# Design review: an antibody Fv against a DUF3806 domain-containing protein

A loop tyrosine marks this site on the target, a DUF3806 domain-containing protein, linking a valine-rich strand to a helix lined with charges. Every structure and outcome here is computed by a prediction model, and none is measured in an assay.

Target sequence: MTSLHVRQLSESEVSQITTNIDIATNQNLTDSVESIDLAARNLRQAQPADLESQLQVLGAALGAIISAQTQMQWAAVTDGIESAIVLIGTVGENTVVVYPFDVVERRWNLDEPKVFTQYVSDVLDSIRVSQNAAESPESE

Starting Fv: VH: QITLKESGPTLVKPTQTLTLTCTVSGFWWHNFSKHWIRQPPGKALEWLGVINYDFDFKYNAAFMSRLTITKDNSKNQVVLTMNNMDPVDTATYYCARERRFGRVIAYWGQGTLVTVSS VL: DIQMTQSPSSLSASVGDRVTITCKASQDIGFFLAWYQQKPGKAPKLLIYDFFLKYTGVPDRFSGSGYGTDFTFTISSLQPEDIATYFCQQSKNTGITFGQGTKLEIK

A model of the two together, with the target as the first chain:
């Protein structure tokens, strides 16, 4: 098993996502992306010992928010040995993928107060552009 | 912030063994796979091998007879050993880490020059 | 091994031009391809990766497209700081392989 492909989540991956979404919901992180921006700011200041687990919760929250707004579904990209949890969708003929855990890892420590709000806006804009291209060419 | 730093630069005589140490610092997500990649002067990048978080490894078939990659998680180090060096092995050697998942290299060390002089 | 062949090997363009570089894989790699920028004396920087996603901090003028074996990297409006060598990489299989690179210069 040496090639990357997309598959449905395993049972353990579903359990991991469900657990982290439940934690995120109890922390009021799944209602708005602004809550994720605020949580990231607090993590930058606090630098807690359990930072890894808190970033996993933020990734699950971000993914849940995107999934709710875009109809994208949870899946895994895998080589059969290692896997990444993603959201995937199809817009016209185009495949759209986001890596919510990677996005949080990359951006949580940036000095930008609305980094995740901007990211979600960019994802939504990209989907809208792809939908317009797939449905009809735009005249000026 | 994740950083990778290769030991060196290194001057090696033909037939000698090269040992390079990569020290990885930054965020604890250091359990992702680490690669060694080299670039001879003016030439394309060559993948040498990878070691994952579970110590599984894979080597480029062209180098596998003389190449060993190991790691020590307690020191956040990945070590390349390459036997029987030849002047054609002169290159910049990069320690590199994959993006969170996949085989795409998001984090590169600054690179270290290894010169094999006859 | 999956071989990656780029074209052209070098090109010159003016600021503001649309620049296109192509990469061909020796076998089907789906969407599993990356593009890197490398400036002299520096380590490569990831620009575009699997599913043509832009890496963090990459300007909008950079994009990738394709599927299967034929891939295109585009700079929509060339800037002076874009002088570099660009290369593709297949990420489909464990033994990753790189294109030979395209050297981009400003006229």
């Amino acid at each position: 098993m040496t090639s990357l492909h997309v598959r449905q989540l395993s049972e353990s991956e579903v359990s991991q996502i469900t657990t982290n979404i439940d934690i995120a919901t109890n922390q009021n992180l799944t209602d708005s992306v602004e809550s994720i921006d605020l949580a990231a700011r607090n993590l930058r200041q606090a630098q807690p010992a359990d930072l890894e687990s808190q970033l996993q919760v933020l990734g699950a929250a971000l993914g849940a928010i995107i999934s709710a707004q875009t109809q994208m579904q949870w899946a895994a990209v895998t080589d059969g040995i290692e896997s990444a949890i993603v959201l995937i969708g199809t817009v016209g003929e185009n495949t759209v993928v986001v890596y919510p855990f990677d996005v949080v890892e990359r951006r949580w420590n940036l000095d930008e107060p609305k980094v995740f709000t901007q990211y979600v806006s960019d994802v939504l804009d990209s989907i809208r552009v792809s939908q317009n291209a797939a449905e009809s060419p735009e005249s000026e | 912030q994740i950083t990778l730093k290769e030991s060196g630069p290194t001057l090696v005589k033909p037939t000698q063994t090269l040992t390079l140490t990569c020290t990885v610092s930054g965020f604890w997500w250091h359990n992702f796979s680490k690669h060694w990649i080299r670039q001879p002067p003016g030439k394309a990048l060559e993948w040498l091998g990878v070691i994952n978080y579970d110590f599984d490894f894979k080597y480029n078939a062209a180098f596998m007879s003389r190449l060993t990659i190991t790691k020590d998680n307690s020191k956040n180090q990945v070590v390349l050993t390459m036997n029987n060096m030849d002047p054609v092995d002169t290159a910049t050697y990069y320690c590199a880490r994959e993006r969170r998942f996949g085989r795409v290299i998001a984090y590169w060390g600054q690179g270290t020059l290894v010169t094999v002089s006859s | 091994d999956i071989q990656m062949t780029q074209s052209p090997s070098s090109l010159s363009a003016s600021v503001g031009d649309r620049v296109t570089i192509t990469c061909k894989a020796s076998q089907d790699i789906g969407f599993f391809l990356a593009w890197y920028q490398q400036k002299p004396g520096k380590a490569p920087k990831l620009l575009i990766y699997d599913f043509f996603l832009k890496y963090t901090g990459v300007p909008d003028r950079f994009s990738g497209s394709g599927y299967g074996t034929d891939f295109t990297f585009t700079i929509s409006s060339l800037q002076p700081e874009d002088i570099a060598t660009y290369f593709c990489q297949q990420s489909k299989n464990t033994g990753i392989t790189f294109g030979q690179g395209t050297k981009l210069e400003i006229k």

Numbering is sequential along each chain. Binder residues are marked heavy or light, and each step mutates the template, meaning the best design so far.

## Step 1: light K92->L

Light K92, in CDR-L3, hydrogen bonds to target L4, backbone to backbone. K92->L yields a binder predicted to grip less firmly than the template, so lysine stays. The variant has no reliable pose, and since leucine keeps the same backbone groups, the contacts do not explain the loss.

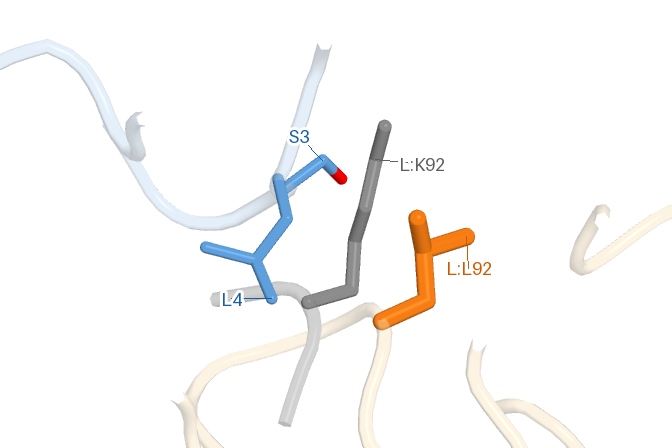
Light K92->L beside target S3 and L4, with the old side chain gray, the new one orange and target residues blue. Each close-up shows one of several predicted models, with close polar atoms joined by dashes; the text counts only contacts that most of the models share.

## Step 2: light F32->Y

Light F32, in CDR-L1, rests against target L4, H5 and V77. Introduce tyrosine and predicted binding declines steeply, so the mutation is dropped. Its placement is uncertain, but the added hydroxyl may be costly to bury against leucine and valine.

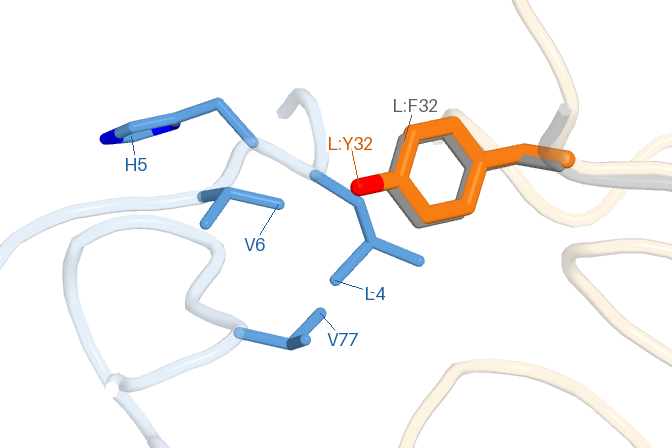
Light F32->Y, overlaid on the template pose, with target L4, H5, V6 and V77.

## Step 3: heavy R100->V and light Y49->K

Heavy R100, in CDR-H3, forms a salt bridge with target E105, while light Y49, in the framework, grazes target Y99 and D102. The variant is expected to bind far less avidly than the template and is set aside. No dependable pose emerges. Valine cannot keep the bridge and lysine removes a ring, so either could be responsible.

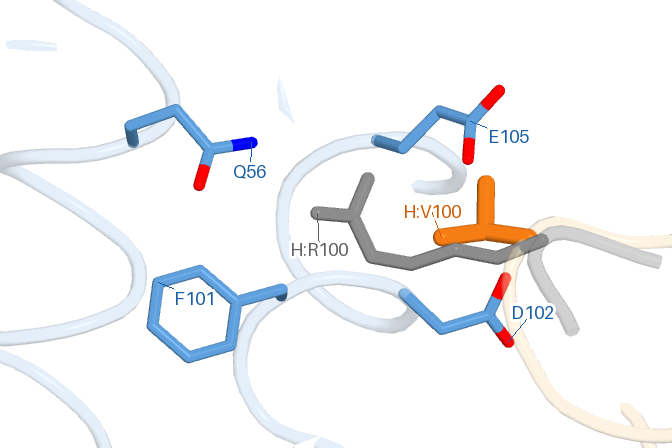
Heavy R100->V, overlaid on the template pose, near target D102 and E105.

## Step 4: heavy R99->T

Heavy R99, in CDR-H3, lies against target Y99 and pairs with target D102. The prediction is that R99->T greatly weakens binding, so arginine remains. The new contacts are unresolved, but short, neutral threonine probably replaces neither the packing nor the salt bridge.

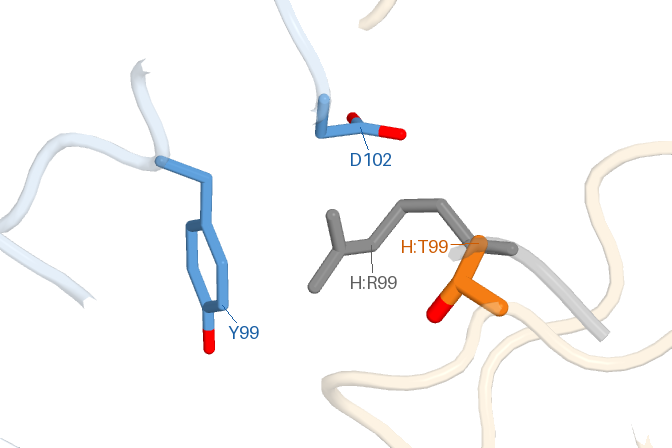
Heavy R99->T, overlaid on the template pose, with target Y99 and D102.

## Step 5: light T56->R

Light T56, in CDR-L2, brushes target R106, R107 and L110. T56->R yields a far looser modelled grip, and the template stands. The variant cannot be placed confidently, though repulsion from the two target arginines is a plausible cause.

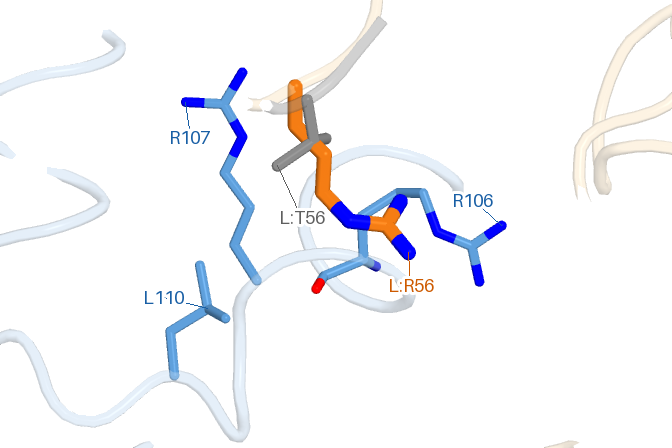
Light T56->R, overlaid on the template pose, with target R106, R107 and L110.

## Step 6: heavy Y53->D and light F51->M

Heavy Y53, in CDR-H2, leans on target E82, and light F51, in CDR-L2, covers target V6, V77 and V97. Introduce both mutations and what you get is a large improvement in predicted binding. This variant becomes the template.

The pose shifts. Heavy D53 makes no lasting contact, and light M51 only skims target T95 and V96. However, light F31 now packs against target V6 and V97, and light D50 against target V97. Removing one or both rings may let these neighbours settle onto the hydrophobic strands, but neither mutation can be credited alone.

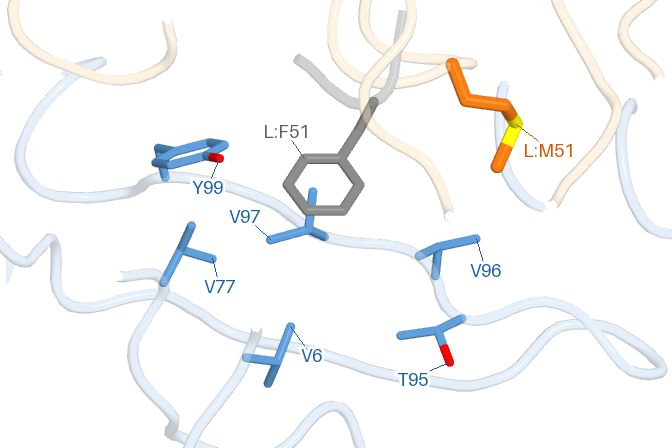
Light F51->M among target V6, V77, T95, V96, V97 and Y99.

## Step 7: light F32->K and light F52->D

Light F32 now touches target L4 and V77. Light F52, in CDR-L2, nestles against target V96, S126 and I127, with a backbone hydrogen bond to S126. The variant is predicted to bind much less avidly and is discarded. Its pose is unclear, but both mutations put a charge against largely nonpolar surface, where shedding water is probably costly.

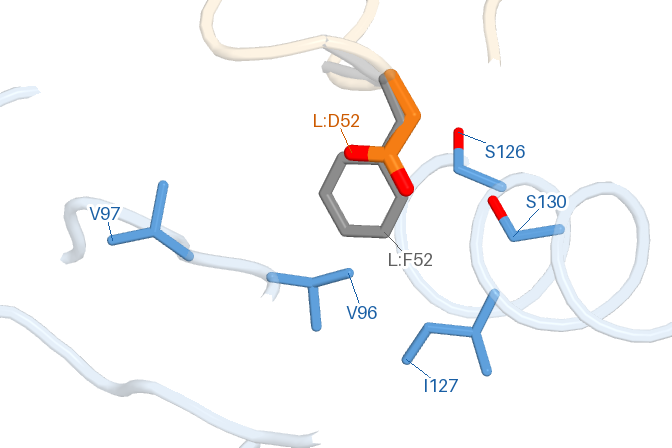
Light F52->D, overlaid on the template pose, near target V96, S126 and I127.

## Step 8: heavy H30->Y and light Y49->L

Heavy H30, in CDR-H1, has no consistent target partner, and light Y49 lightly touches target Y99, V103 and R107. The computed verdict is that the pair sharply weakens binding, so neither is kept. No trustworthy pose results, and such sparse original contacts do not explain the drop.

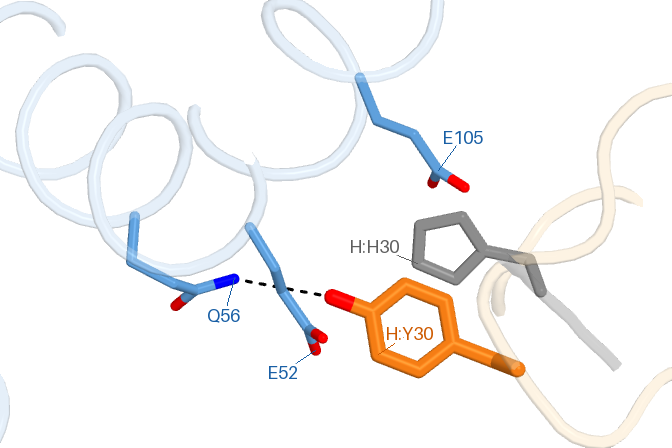
Heavy H30->Y with target E52, Q56 and E105.

## Step 9: light L53->M

Light L53, in CDR-L2, sits against target V98 and Y99. L53->M yields a binder expected to grip far less firmly, and leucine stays. Methionine's contacts are uncertain. Both residues are hydrophobic, so leucine's branched shape may be what matters.

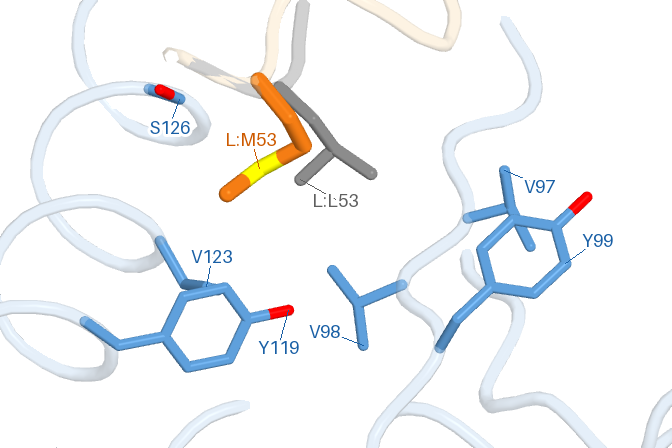
Light L53->M near target V97, V98 and Y99.

## Step 10: light F52->S

Light F52 spans target V96 on a strand and target S126 and I127 on a helix. Introduce serine and modelled binding falls heavily, leaving the template unchanged. The model settles on no pose, but serine is presumably too small and polar to fill the ring's place.

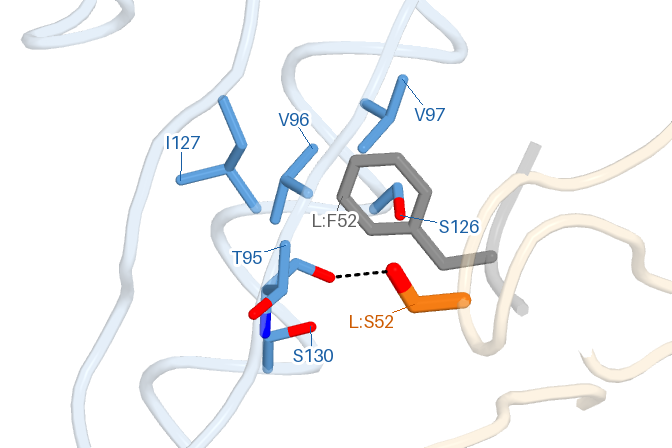
Light F52->S near target V96, S126 and I127.

## Step 11: light K54->I and light N93->D

Light K54, in CDR-L2, makes a backbone hydrogen bond to target R107. Light N93, in CDR-L3, touches target M1 and hydrogen bonds to target S3. The variant is predicted to bind far less avidly and is not retained. Aspartate loses asparagine's side-chain hydrogen bond donor, which could matter, but without a firm pose or separate variants the cause stays open.

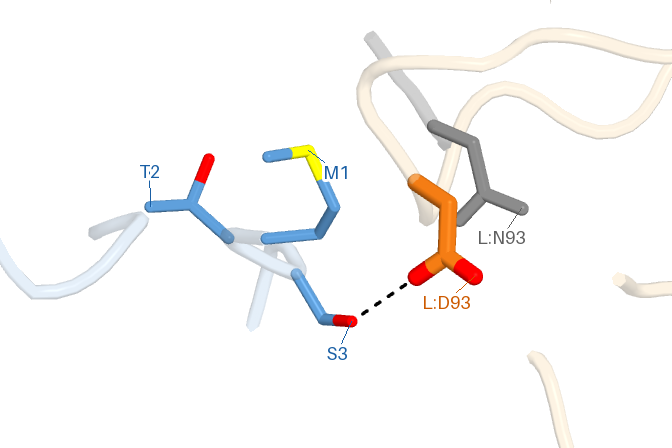
Light N93->D with target M1, T2 and S3.

## Step 12: light F52->D

Light F52, packed against target V96, S126 and I127, now changes to aspartate on its own. The expectation is that this severely weakens binding, so phenylalanine stays. Although the pose is unresolved, this mutation could by itself account for step 7. The similar result with serine suggests that losing the ring matters, whatever the charge.

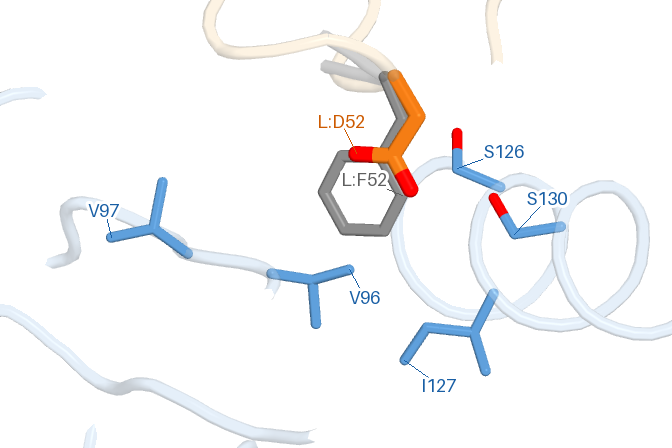
Light F52->D, overlaid on the template pose, with target V96, V97, S126, I127 and S130.

## Step 13: heavy K58->S and light F32->S

Heavy K58, in CDR-H2, contacts target M1, while light F32 covers target L4 and V77. The two serines yield a much weaker predicted grip and are dropped. No convincing pose forms. Lost packing at light F32 would fit its earlier sensitivity, but heavy K58 may contribute too.

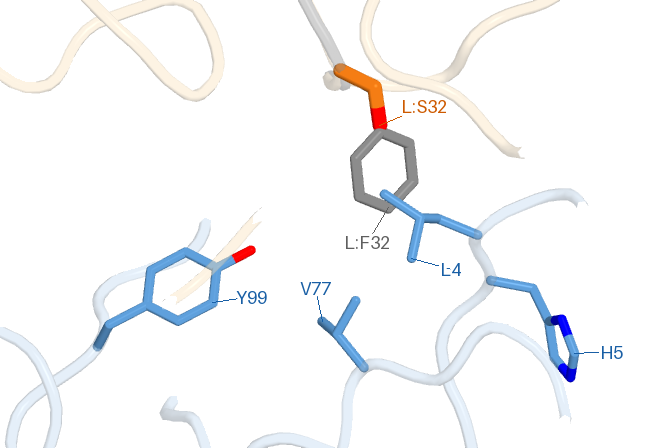
Light F32->S, overlaid on the template pose, with target L4, H5, V77 and Y99.

## Step 14: light Y49->L

Light Y49 makes only glancing contact with target Y99, V103 and R107. Introduce leucine alone and computed binding declines sharply, so tyrosine remains. A loss like that of step 8 therefore needs no change at heavy H30. The variant's pose is unreliable and the old contacts explain little, though the ring may support neighbouring CDR-L2.

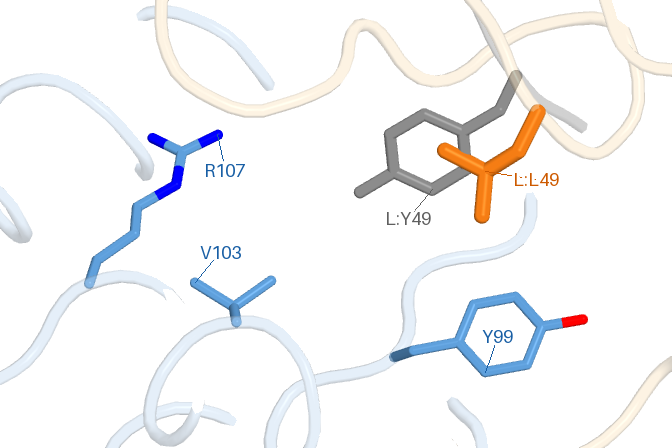
Light Y49->L with target Y99, V103 and R107.

## Step 15: heavy Y107->E

Heavy Y107, in CDR-H3, hydrogen bonds to target R106 in the starting design but only just reaches it in the template. The Y107->E variant is expected to bind more avidly and becomes the template. The glutamate forms a salt bridge with target R106, and heavy W29 gains packing against target L51. Trading a marginal contact for a charge pair probably explains the gain.

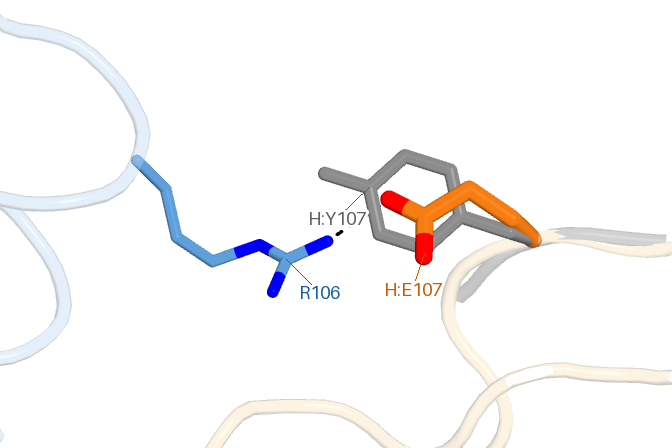
Heavy Y107->E with target R106.

## Heavy Y53->D, heavy Y107->E and light F51->M together

The best design overall carries these mutations from steps 6 and 15. It is predicted to bind far better than the start, with moderate confidence in the modelled interface.

Final Fv: VH: QITLKESGPTLVKPTQTLTLTCTVSGFWWHNFSKHWIRQPPGKALEWLGVINDDFDFKYNAAFMSRLTITKDNSKNQVVLTMNNMDPVDTATYYCARERRFGRVIAEWGQGTLVTVSS VL: DIQMTQSPSSLSASVGDRVTITCKASQDIGFFLAWYQQKPGKAPKLLIYDMFLKYTGVPDRFSGSGYGTDFTFTISSLQPEDIATYFCQQSKNTGITFGQGTKLEIK

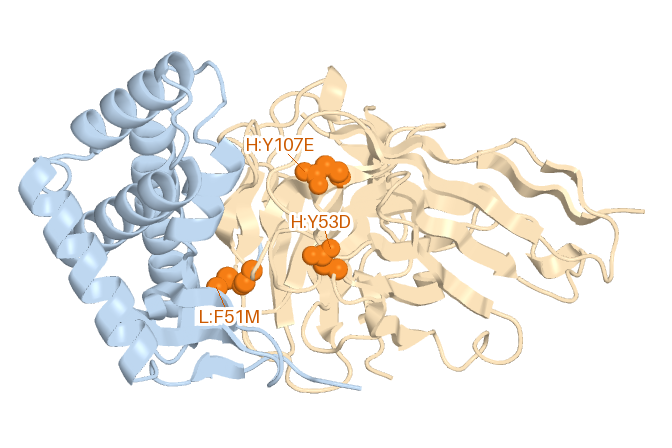
The whole final complex, with the target pale blue, the binder pale orange and side chains that differ from the start as orange spheres.

## What this target wants

Over the target's strands, the predictions favor hydrophobic side chains of particular shapes: phenylalanine at light 32 against target L4 and V77, phenylalanine at light 52 against target V96 and I127, and leucine at light 53 against target V98 and Y99. Light F31 and heavy F101 also pack broadly, though neither is tested by mutation.

Along the charged helix, they favor opposite charges: heavy R99 for target D102, heavy E107 for target R106 and, less certainly, heavy R100 for target E105. Light K92, N93 and T94 hold the target's N-terminus through hydrogen bonds.

The predictions argue against small or charged replacements for light F32 and F52, and against arginine at light 56 beside the target's arginines. Even conservative swaps at light 32 and 53 fare poorly, and light Y49 is worth keeping despite its faint contacts. Rings are not preferred everywhere, however: heavy D53 and light M51, taken together, are favored over the original aromatic pair.